The surface that this nanobody covered, on a bacterial acylphosphatase, ran across a pair of helices, over a loop and onto a strand. All the structures here were modelled, so every effect on binding is a prediction and none is a measurement.

The target: MADREAHVIVSGRVQGVWFRASTKEAADRVGARGWVRNLPDGRVEALIQGSEEQVRAVIDFMKVGPPGARVEDIQVVWKEPDQVYDSFSITYA

The starting nanobody, our first working design: QVQLQESGGGLVQPGGSLRLSCAASGSISDNAPLGWYRQPPGKQREWVATIYSEILYMYADSVKGRFAISRDNAKNTVYLQMNDLKPEDTAVYYCNAKEIGGESWGQGTQVTVSS

Folding the sequences together gives this model.
């Protein structure tokens, strides 16, 4: 009964624009789980678990981000979950 | 390239309602986020609402509970239902489509809320 899981990295104007907080809000509203964090190089990274619909909804949000963001690139790798998350949280690299 | 055409603006009394429409044409993905911004007289453009998917849409605090965004993917059209309009809602309303690396804007439609 494994959920779907995606590892996502976005680049562009993605830090300092409430990207992480907005991603958590999006994930919480659709019921997705996992985490989001800033990377030292200026990118934002997330791991998203849930049904395919839930994961895709969060990915769709991350393609553009909150109003102040400008996403220039998105990398998505789908993979098998090896850890189950109960919630979606902001974490730190 | 995406082309956006707004319609539905006009003059309305305080407390009234308007529905704005934005028709998108050209090369746009079915899941492309669509949204509304507005520019009040003499002020900077501000975000109003965005629909990211059928299950995810967000609003600026100033319009929550009064405005509703929706999308008809078959027609590539996004709507903004504006209820309980106030004079401070007076602005040019712009439709916006965001894609990776860029964004498109419509020409805008004027909404004036005045006695």
């Amino acid at each position: 009964m494994a959920d779907r899981e995606a590892h996502v990295i976005v680049s562009g104007r993605v830090q300092g624009v409430w990207f992480r907080a907005s991603t958590k809000e999006a994930a919480d509203r659709v019921g997705a789980r996992g985490w989001v964090r800033n990377l030292p190089d200026g990118r934002v990274e997330a791991l998203i678990q849930g049904s395919e619909e839930q994961v895709r909804a969060v990915i769709d949000f991350m393609k553009v981000g909150p109003p102040g963001a400008r996403v220039e690139d998105i990398q998505v790798v789908w993979k098998e979950p090896d850890q189950v998350y109960d919630s979606f949280s902001i974490t730190y690299a | 390239q995406v082309q956006l055409q707004e319609s539905g603006g006009g003059l309305v009394q305080p407390g009234g309602s308007l529905r704005l429409s934005c028709a998108a044409s050209g090369s746009i993905s079915d899941n492309a986020p669509l949204g509304w911004y507005r520019q009040p007289p003499g002020k900077q453009r501000e975000w109003v609402a965005t629909i990211y998917s059928e299950i995810l849409y967000m609003y600026a605090d100033s319009v929550k509970g009064r405005f509703a965004i929706s999308r008809d993917n078959a027609k590539n059209t996004v709507y903004l239902q504006m209820n309980d309009l106030k004079p401070e809602d007076t602005a040019v309303y712009y439709c916006n489509a965001k894609e990776i690396g860029g964004e498109s804007w419509g020409q805008g439609t004027q909404v004036t809320v005045s006695s």

Numbering runs straight along each chain, without an antibody scheme. Every edit was made in the binder, and each design was compared with the working design, the best up to that point.

## Design 1

We began with asparagine 31 to tyrosine in CDR1, tyrosine 57 to lysine in CDR2 and glycine 101 to alanine in CDR3. Asn31 had no steady contact, while the backbones of Tyr57 and Gly101 hydrogen-bonded to the target's Arg29 and Val71, respectively.

The design ranked worse. Tyr31 found no partner and Lys57 kept the backbone bond, but Ala101 lost its own, and the binder's Ile100 left the target's Lys63 and Ile74. The added methyl group may have shifted CDR3.

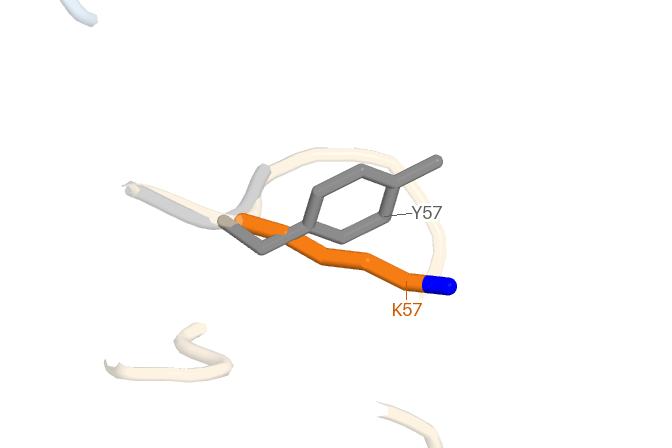
Tyrosine 57 to lysine, with the old side chain gray and the new one orange; target residues, blue in these close-ups, are too distant to appear here. These views use one predicted model apiece and draw its polar contacts as dashes; the text follows the consensus of the predictions, so the two can differ.

## Design 2

Next came tyrosine 57 to arginine, methionine 58 to leucine and glycine 101 to aspartate. Between them, Tyr57 and Gly101 supplied the backbone bonds just described, and Met58 lay against the target's Glu25, Ala26 and Phe61.

The calculation strongly disfavored this set and gave no reliable pose. Branched leucine may have fitted poorly where flexible methionine had lain.

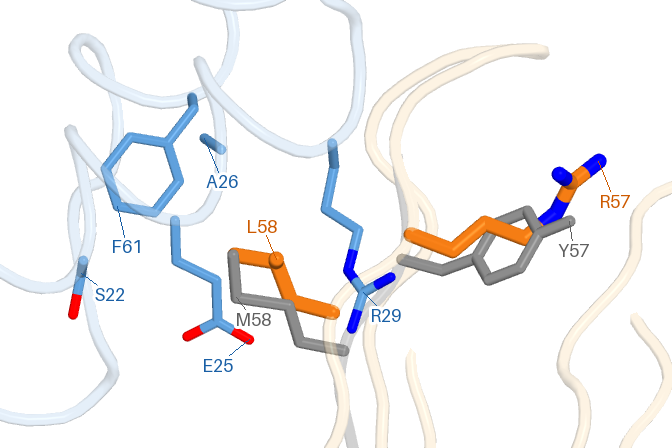
Methionine 58 to leucine and tyrosine 57 to arginine, with target Ser22, Glu25, Ala26, Arg29 and Phe61.

## Design 3

The edits were tyrosine 57 to methionine and, in CDR3, lysine 98 to arginine and glutamate 99 to arginine. Tyr57 bonded to the target's Arg29, Lys98 rested on its Val64, and Glu99 only grazed that valine.

This was expected to be a stronger binder, and it became the working design. Arg98 hydrogen-bonded to the backbone of the target's Val64, Gly65, Pro66 and Ala69, and lay against Val64 and Pro67. Met57 and Arg99 made only glancing contact. Arginine's flat guanidinium group can reach several carbonyls at once, so Arg98 was the likeliest contributor, though it was not tested alone.

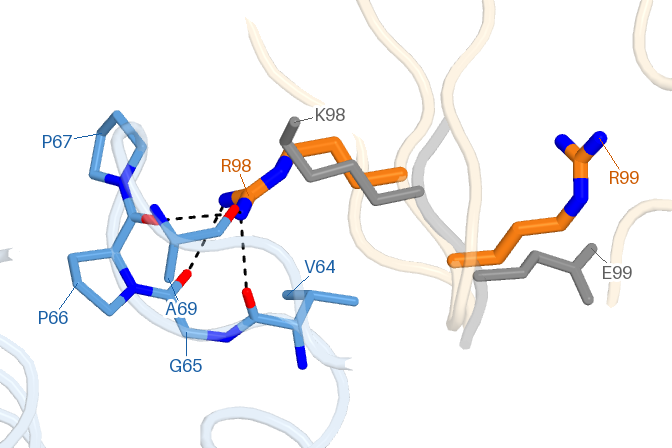
Lysine 98 to arginine and glutamate 99 to arginine, with target Val64, Gly65, Pro66, Pro67 and Ala69.

## Design 4

With those edits carried forward, we had leucine 56 to glycine, arginine 98 to glutamine and glycine 101 to valine. Leu56 sat among the target's Ala26, Arg29, Val30 and Phe61. Arg98 held the loop backbone, and Gly101 now bonded to both Arg70 and Val71 of the target.

Together they were expected to hurt badly, and the complex could not be modelled with confidence. Glycine would leave the leucine's hydrophobic space empty, and glutamine lacks arginine's reach.

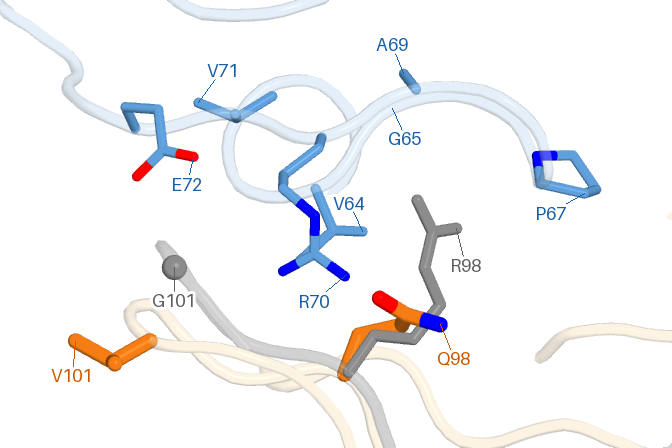
Arginine 98 to glutamine and glycine 101 to valine, laid onto the earlier pose beside target Val64, Gly65, Ala69, Arg70 and Val71.

## Design 5

This design combined tyrosine 52 to asparagine in CDR2 with glycine 101 to serine and glycine 102 to histidine. Tyr52 covered the target's Phe61 and Val64 and hydrogen-bonded to its Gly65 backbone. Gly101 bonded to the target's Arg70 and Val71, and Gly102 brushed Arg70.

It ranked far worse, with its placement uncertain. Asparagine can form hydrogen bonds, but probably could not replace the ring's hydrophobic cover.

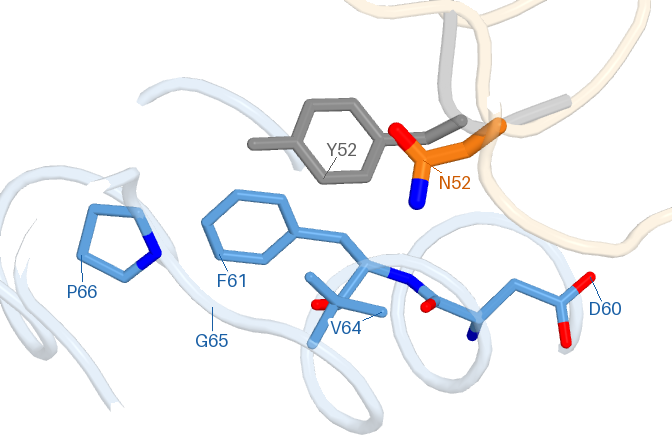
Tyrosine 52 to asparagine, with target Asp60, Phe61, Val64, Gly65 and Pro66.

## Design 6

Here we had isoleucine 55 to valine, arginine 98 to methionine and glycine 101 to serine. Ile55, in CDR2, touched the target's Val30, Glu53 and Ala57, bridging the helices, while Arg98 and Gly101 bonded along the target loop.

A much weaker binder was predicted, without a dependable pose. Methionine is long, but its side chain offers carbonyls no hydrogen-bond donor, which may explain part of the loss.

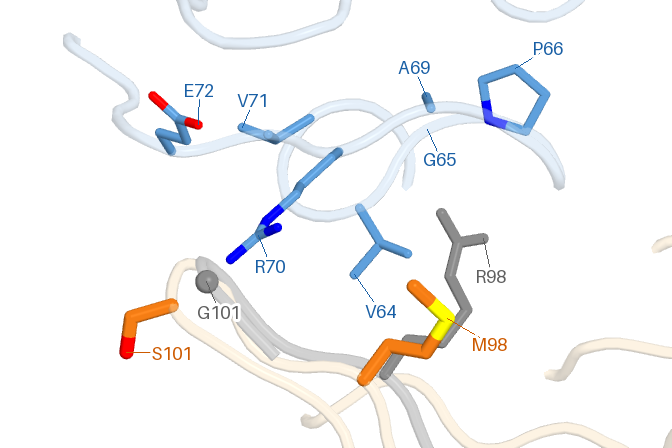
Arginine 98 to methionine and glycine 101 to serine, with target Val64, Gly65, Pro66, Ala69, Arg70 and Val71.

## Design 7

Then came isoleucine 55 to phenylalanine, leucine 56 to valine and arginine 99 to leucine. Ile55 and Leu56 nestled against the target's helices, and Arg99 skimmed its Val64.

These edits were heavily disfavored by the calculation. Phe55 kept the target's Val30 and Glu53 but lost Ala57, Val56 reached only Ala26, and Leu99 had no lasting partner. The binder's Tyr52 and Met58 gained contact with the target's Gly65 and Ser22, respectively, apparently without compensating. Being hydrophobic seemed insufficient here without the matching shape.

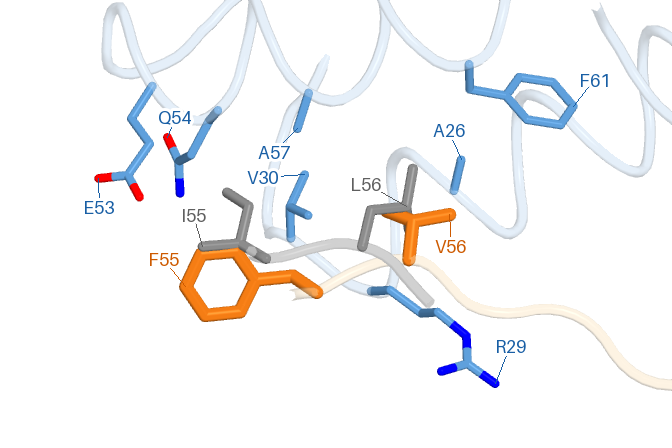
Leucine 56 to valine and isoleucine 55 to phenylalanine, with target Ala26, Arg29, Val30, Glu53, Ala57 and Phe61.

## Design 8

Tyrosine 52 to histidine came with arginine 98 to methionine and isoleucine 100 to alanine. Tyr52 and Arg98 both met the target around Val64 and Gly65, and Ile100 leaned on its strand at Glu72.

The ranking was far worse, and no convincing arrangement emerged. A smaller ring, missing donors and a trimmed side chain could each have loosened the fit.

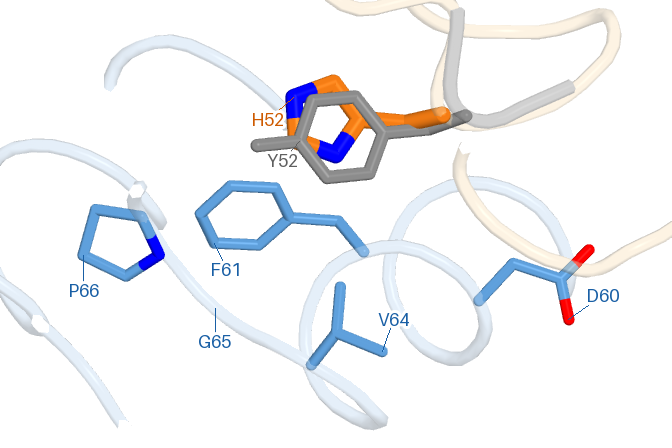
Tyrosine 52 to histidine, laid onto the earlier pose beside target Asp60, Phe61, Val64 and Gly65.

## Design 9

The next set was leucine 56 to arginine, arginine 99 to lysine and glycine 101 to asparagine. Leu56 lay between the target's Val30 and Phe61, Arg99 was peripheral, and Gly101 paired with the target's Val71 backbone.

The set was expected to hurt greatly, and the pose was unresolved. Burying a charge in a largely nonpolar patch, near the target's own Arg29, was one plausible cost.

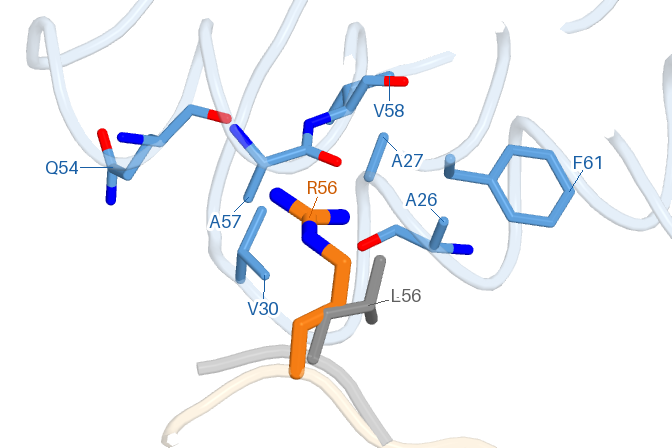
Leucine 56 to arginine, laid onto the earlier pose beside target Ala26, Val30, Ala57 and Phe61.

## Design 10

This time the edits were tyrosine 52 to glutamate, arginine 98 to aspartate and glycine 101 to alanine. All three original residues hydrogen-bonded to the target, between its Val64 and Val71.

The calculation disfavored them sharply and settled on no trustworthy pose. Carboxylates cannot ordinarily donate hydrogen bonds to carbonyls, and Glu52 might also have been repelled by the target's Asp60.

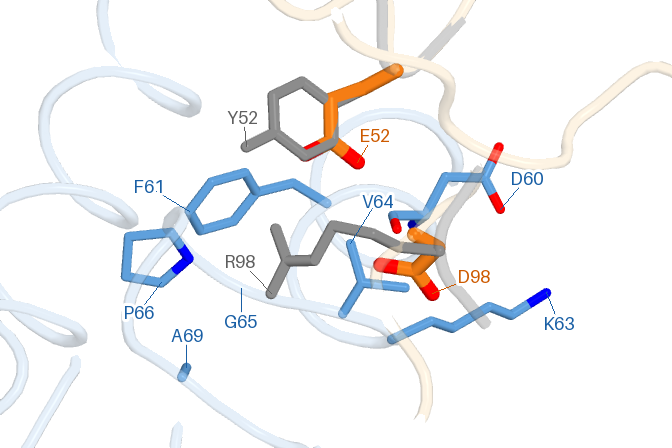
Arginine 98 to aspartate and tyrosine 52 to glutamate, laid onto the earlier pose beside target Asp60, Phe61, Val64, Gly65 and Ala69.

## Design 11

Within CDR2 we had tyrosine 52 to histidine, isoleucine 55 to valine and leucine 56 to arginine. The original trio covered the target's helices from Ala26 and Val30 across to Phe61 and Val64.

This design was expected to be a far weaker binder, and its position remained in doubt. CDR3 was unedited, which suggested that it could not make up for disrupted helix packing.

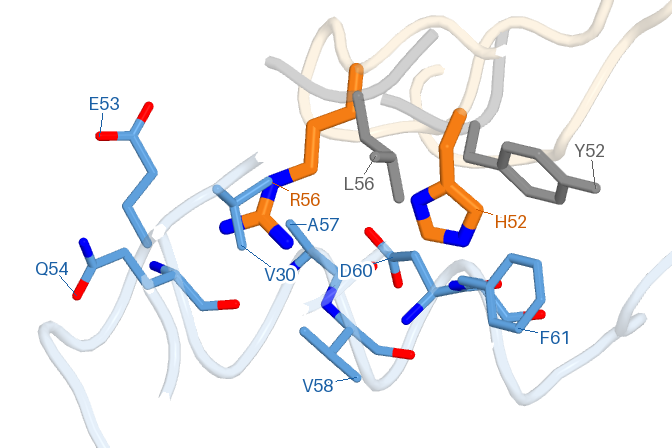
Tyrosine 52 to histidine and leucine 56 to arginine, laid onto the earlier pose beside target Val30, Ala57, Asp60 and Phe61.

## Design 12

Tyrosine 52 to valine was joined by arginine 99 to phenylalanine and isoleucine 100 to tryptophan. Tyr52 reached the target's Phe61, Val64 and Gly65, Arg99 grazed its Val64, and Ile100 met its Glu72.

It ranked much worse. Val52 touched only the target's Asp60 and Phe61, and Phe99 stayed marginal. Trp100 spread over the target's Glu72, Asp73 and Ile74, and the binder's framework Lys64 gained a salt bridge to target Glu25, but Gly101 lost its bond to target Val71. The new contacts seemingly mattered less than the lost ones.

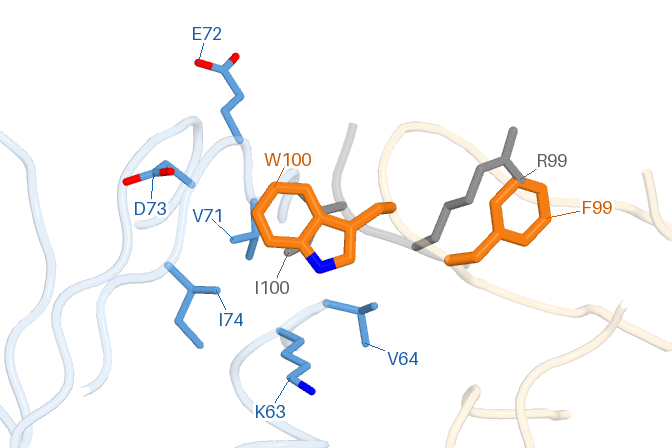
Isoleucine 100 to tryptophan and arginine 99 to phenylalanine, with target Val64, Val71, Glu72, Asp73 and Ile74.

## Design 13

At the rim we had asparagine 31 to aspartate, alanine 32 to threonine and glycine 102 to serine. Asn31 brushed the target's Asp60, Gly102 brushed its Arg70, and Ala32 had no steady contact.

The ranking was about the same, and the working design stayed. Asp31 sat near the like-charged target Asp60, while Thr32 and Ser102 made no lasting contact. The binder's Lys64 again paired with target Glu25, so small effects may have cancelled.

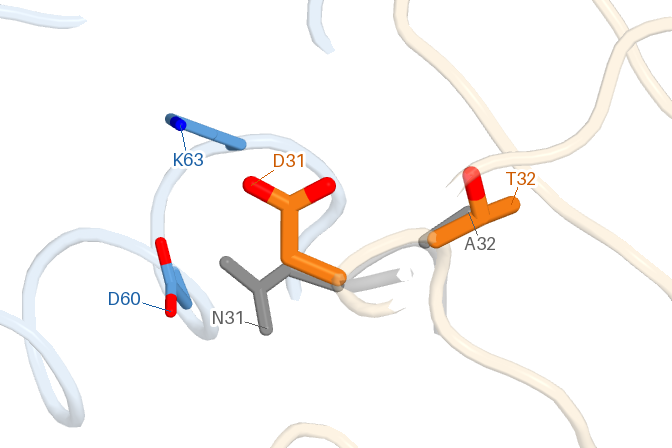
Asparagine 31 to aspartate and alanine 32 to threonine, with target Asp60 and Lys63.

## Design 14

Leucine 56 to isoleucine came with arginine 98 to leucine and glycine 101 to aspartate. Leu56 fitted against the target's helices, and the other two bonded to its loop.

The combination was expected to hurt severely, and no pose was credible. Leu98 could not supply arginine's side-chain bonds, so the result said little about the subtler edit at 56.

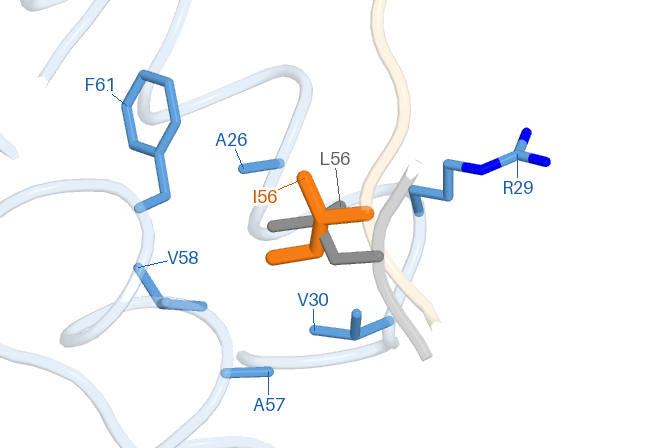
Leucine 56 to isoleucine, with target Ala26, Arg29, Val30, Ala57 and Phe61.

## Design 15

Next were tyrosine 52 to tryptophan, methionine 57 to glutamate and glycine 102 to tyrosine. Tyr52 spanned the target's Phe61, Val64 and Gly65, while Met57 and Gly102 lightly touched its Arg29 and Arg70, respectively.

The calculation came out strongly against them. Trp52 retained only the target's Phe61, and the unedited Arg98 lost its bonds to the target's Val64, Gly65 and Ala69. Glu57 made a backbone bond to target Arg29, Ile100 gained target Asp73, and Tyr102 found no partner. The larger ring may have displaced the arginine from the loop.

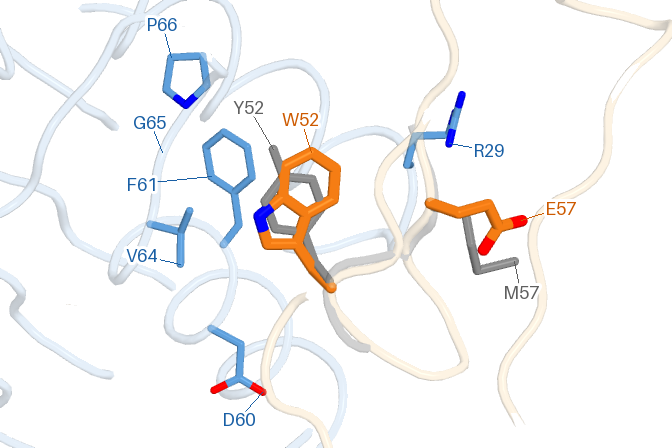
Tyrosine 52 to tryptophan and methionine 57 to glutamate, with target Arg29, Phe61, Val64 and Gly65.

## Design 16

The edits here were isoleucine 55 to asparagine, arginine 98 to asparagine and glycine 101 to alanine. Ile55 bridged the target's helices, Arg98 held its loop, and Gly101 bonded to its Arg70 and Val71.

The design was expected to be a much weaker binder. Asn55 only skimmed the helices, and the binder's Leu56 lost target Val30. Asn98 bonded to the target's Ala69 and Arg70, apparently too short to span the loop, and Ala101 again lost contact. Both helix packing and loop bonding seemed to suffer.

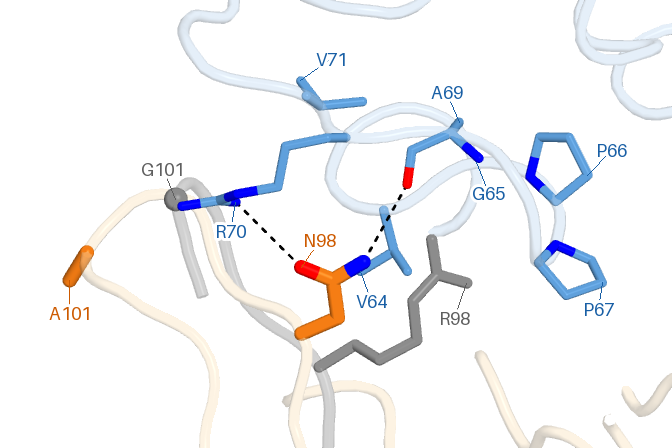
Arginine 98 to asparagine and glycine 101 to alanine, with target Val64, Gly65, Ala69, Arg70 and Val71.

## Design 17

Proline 33 to alanine, in CDR1, accompanied tyrosine 52 to leucine and glycine 101 to serine. Pro33 and Tyr52 shared the target's Val64, Tyr52 also reached its Phe61 and Gly65, and Gly101 bonded to its Arg70 and Val71.

This ranked far worse. Ala33 kept the target's Val64, and Ser101 kept the bond to Val71, though not to Arg70. Leu52 held only target Phe61, making the loss of tyrosine's reach and hydroxyl the leading suspect.

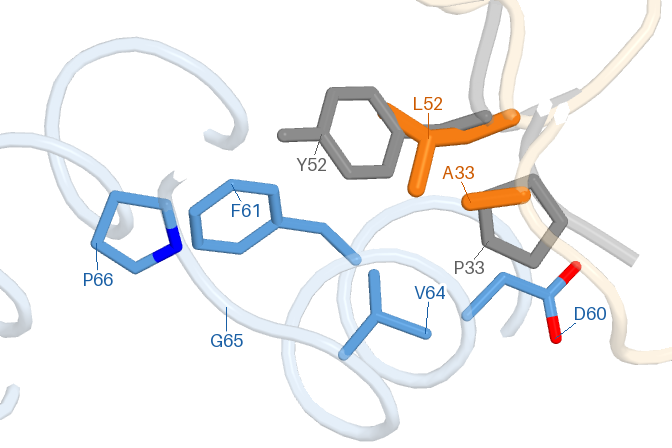
Tyrosine 52 to leucine and proline 33 to alanine, with target Asp60, Phe61, Val64 and Gly65.

## Design 18

In CDR1 we had aspartate 30 to serine, asparagine 31 to aspartate and proline 33 to alanine. Asp30 had no steady contact, Asn31 grazed the target's Asp60, and Pro33 rested on its Val64.

The calculation favored these edits, and they entered the working design. Asp31 formed a salt bridge with the target's Lys63, Ala33 kept target Val64, and Ser30 remained free. In design 13, Asp31 had made no such bridge and brought no net gain, so the neighboring edits may have helped position it.

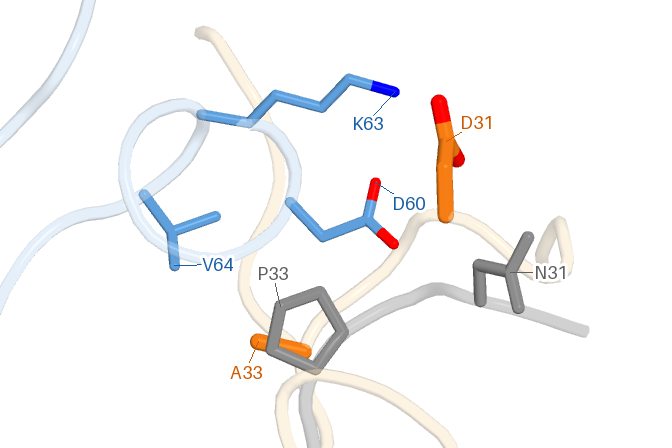
Proline 33 to alanine and asparagine 31 to aspartate, with target Asp60, Lys63 and Val64.

## What this surface asked for

Design 18 was the best overall, and it ranked far better than the start. It carried Ser30, Asp31, Ala33, Met57, Arg98 and Arg99, and its interface was modelled with confidence.

Its sequence: QVQLQESGGGLVQPGGSLRLSCAASGSISSDAALGWYRQPPGKQREWVATIYSEILMMYADSVKGRFAISRDNAKNTVYLQMNDLKPEDTAVYYCNARRIGGESWGQGTQVTVSS

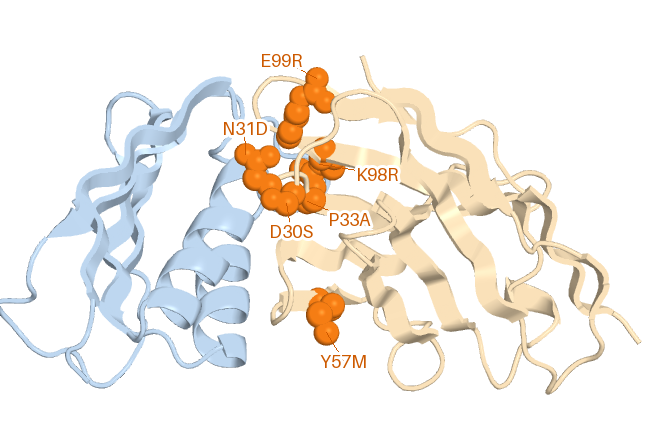
The final complex, with the target pale blue, the binder pale orange and the side chains that differ from the start as orange spheres.

Edits always came in groups, so single-position lessons remain inferences. On the helices, the predictions favored closely fitted hydrophobic side chains: the binder's Ile55, Leu56 and Met58, around the target's Ala26, Val30, Ala57 and Phe61. At binder position 52 they favored tyrosine, which covered the target's Phe61 and Val64 while bonding to Gly65. Every design that replaced it ranked far worse.

The target's loop suited a long hydrogen-bond donor, the binder's Arg98, with framework Trp47 against target Pro67. Toward the strand, the predictions favored the binder's Ile100 for packing and Gly101 for backbone pairing with target Val71. At the rim, they favored an aspartate at binder position 31 when it could reach the target's Lys63.

The calculations argued against designs that put charge or a different shape into the helix-packing positions, shortened or neutralized the binder's Arg98, or added a side chain at 101. Extra contacts at the edges never rescued the predicted binding once those central contacts were lost.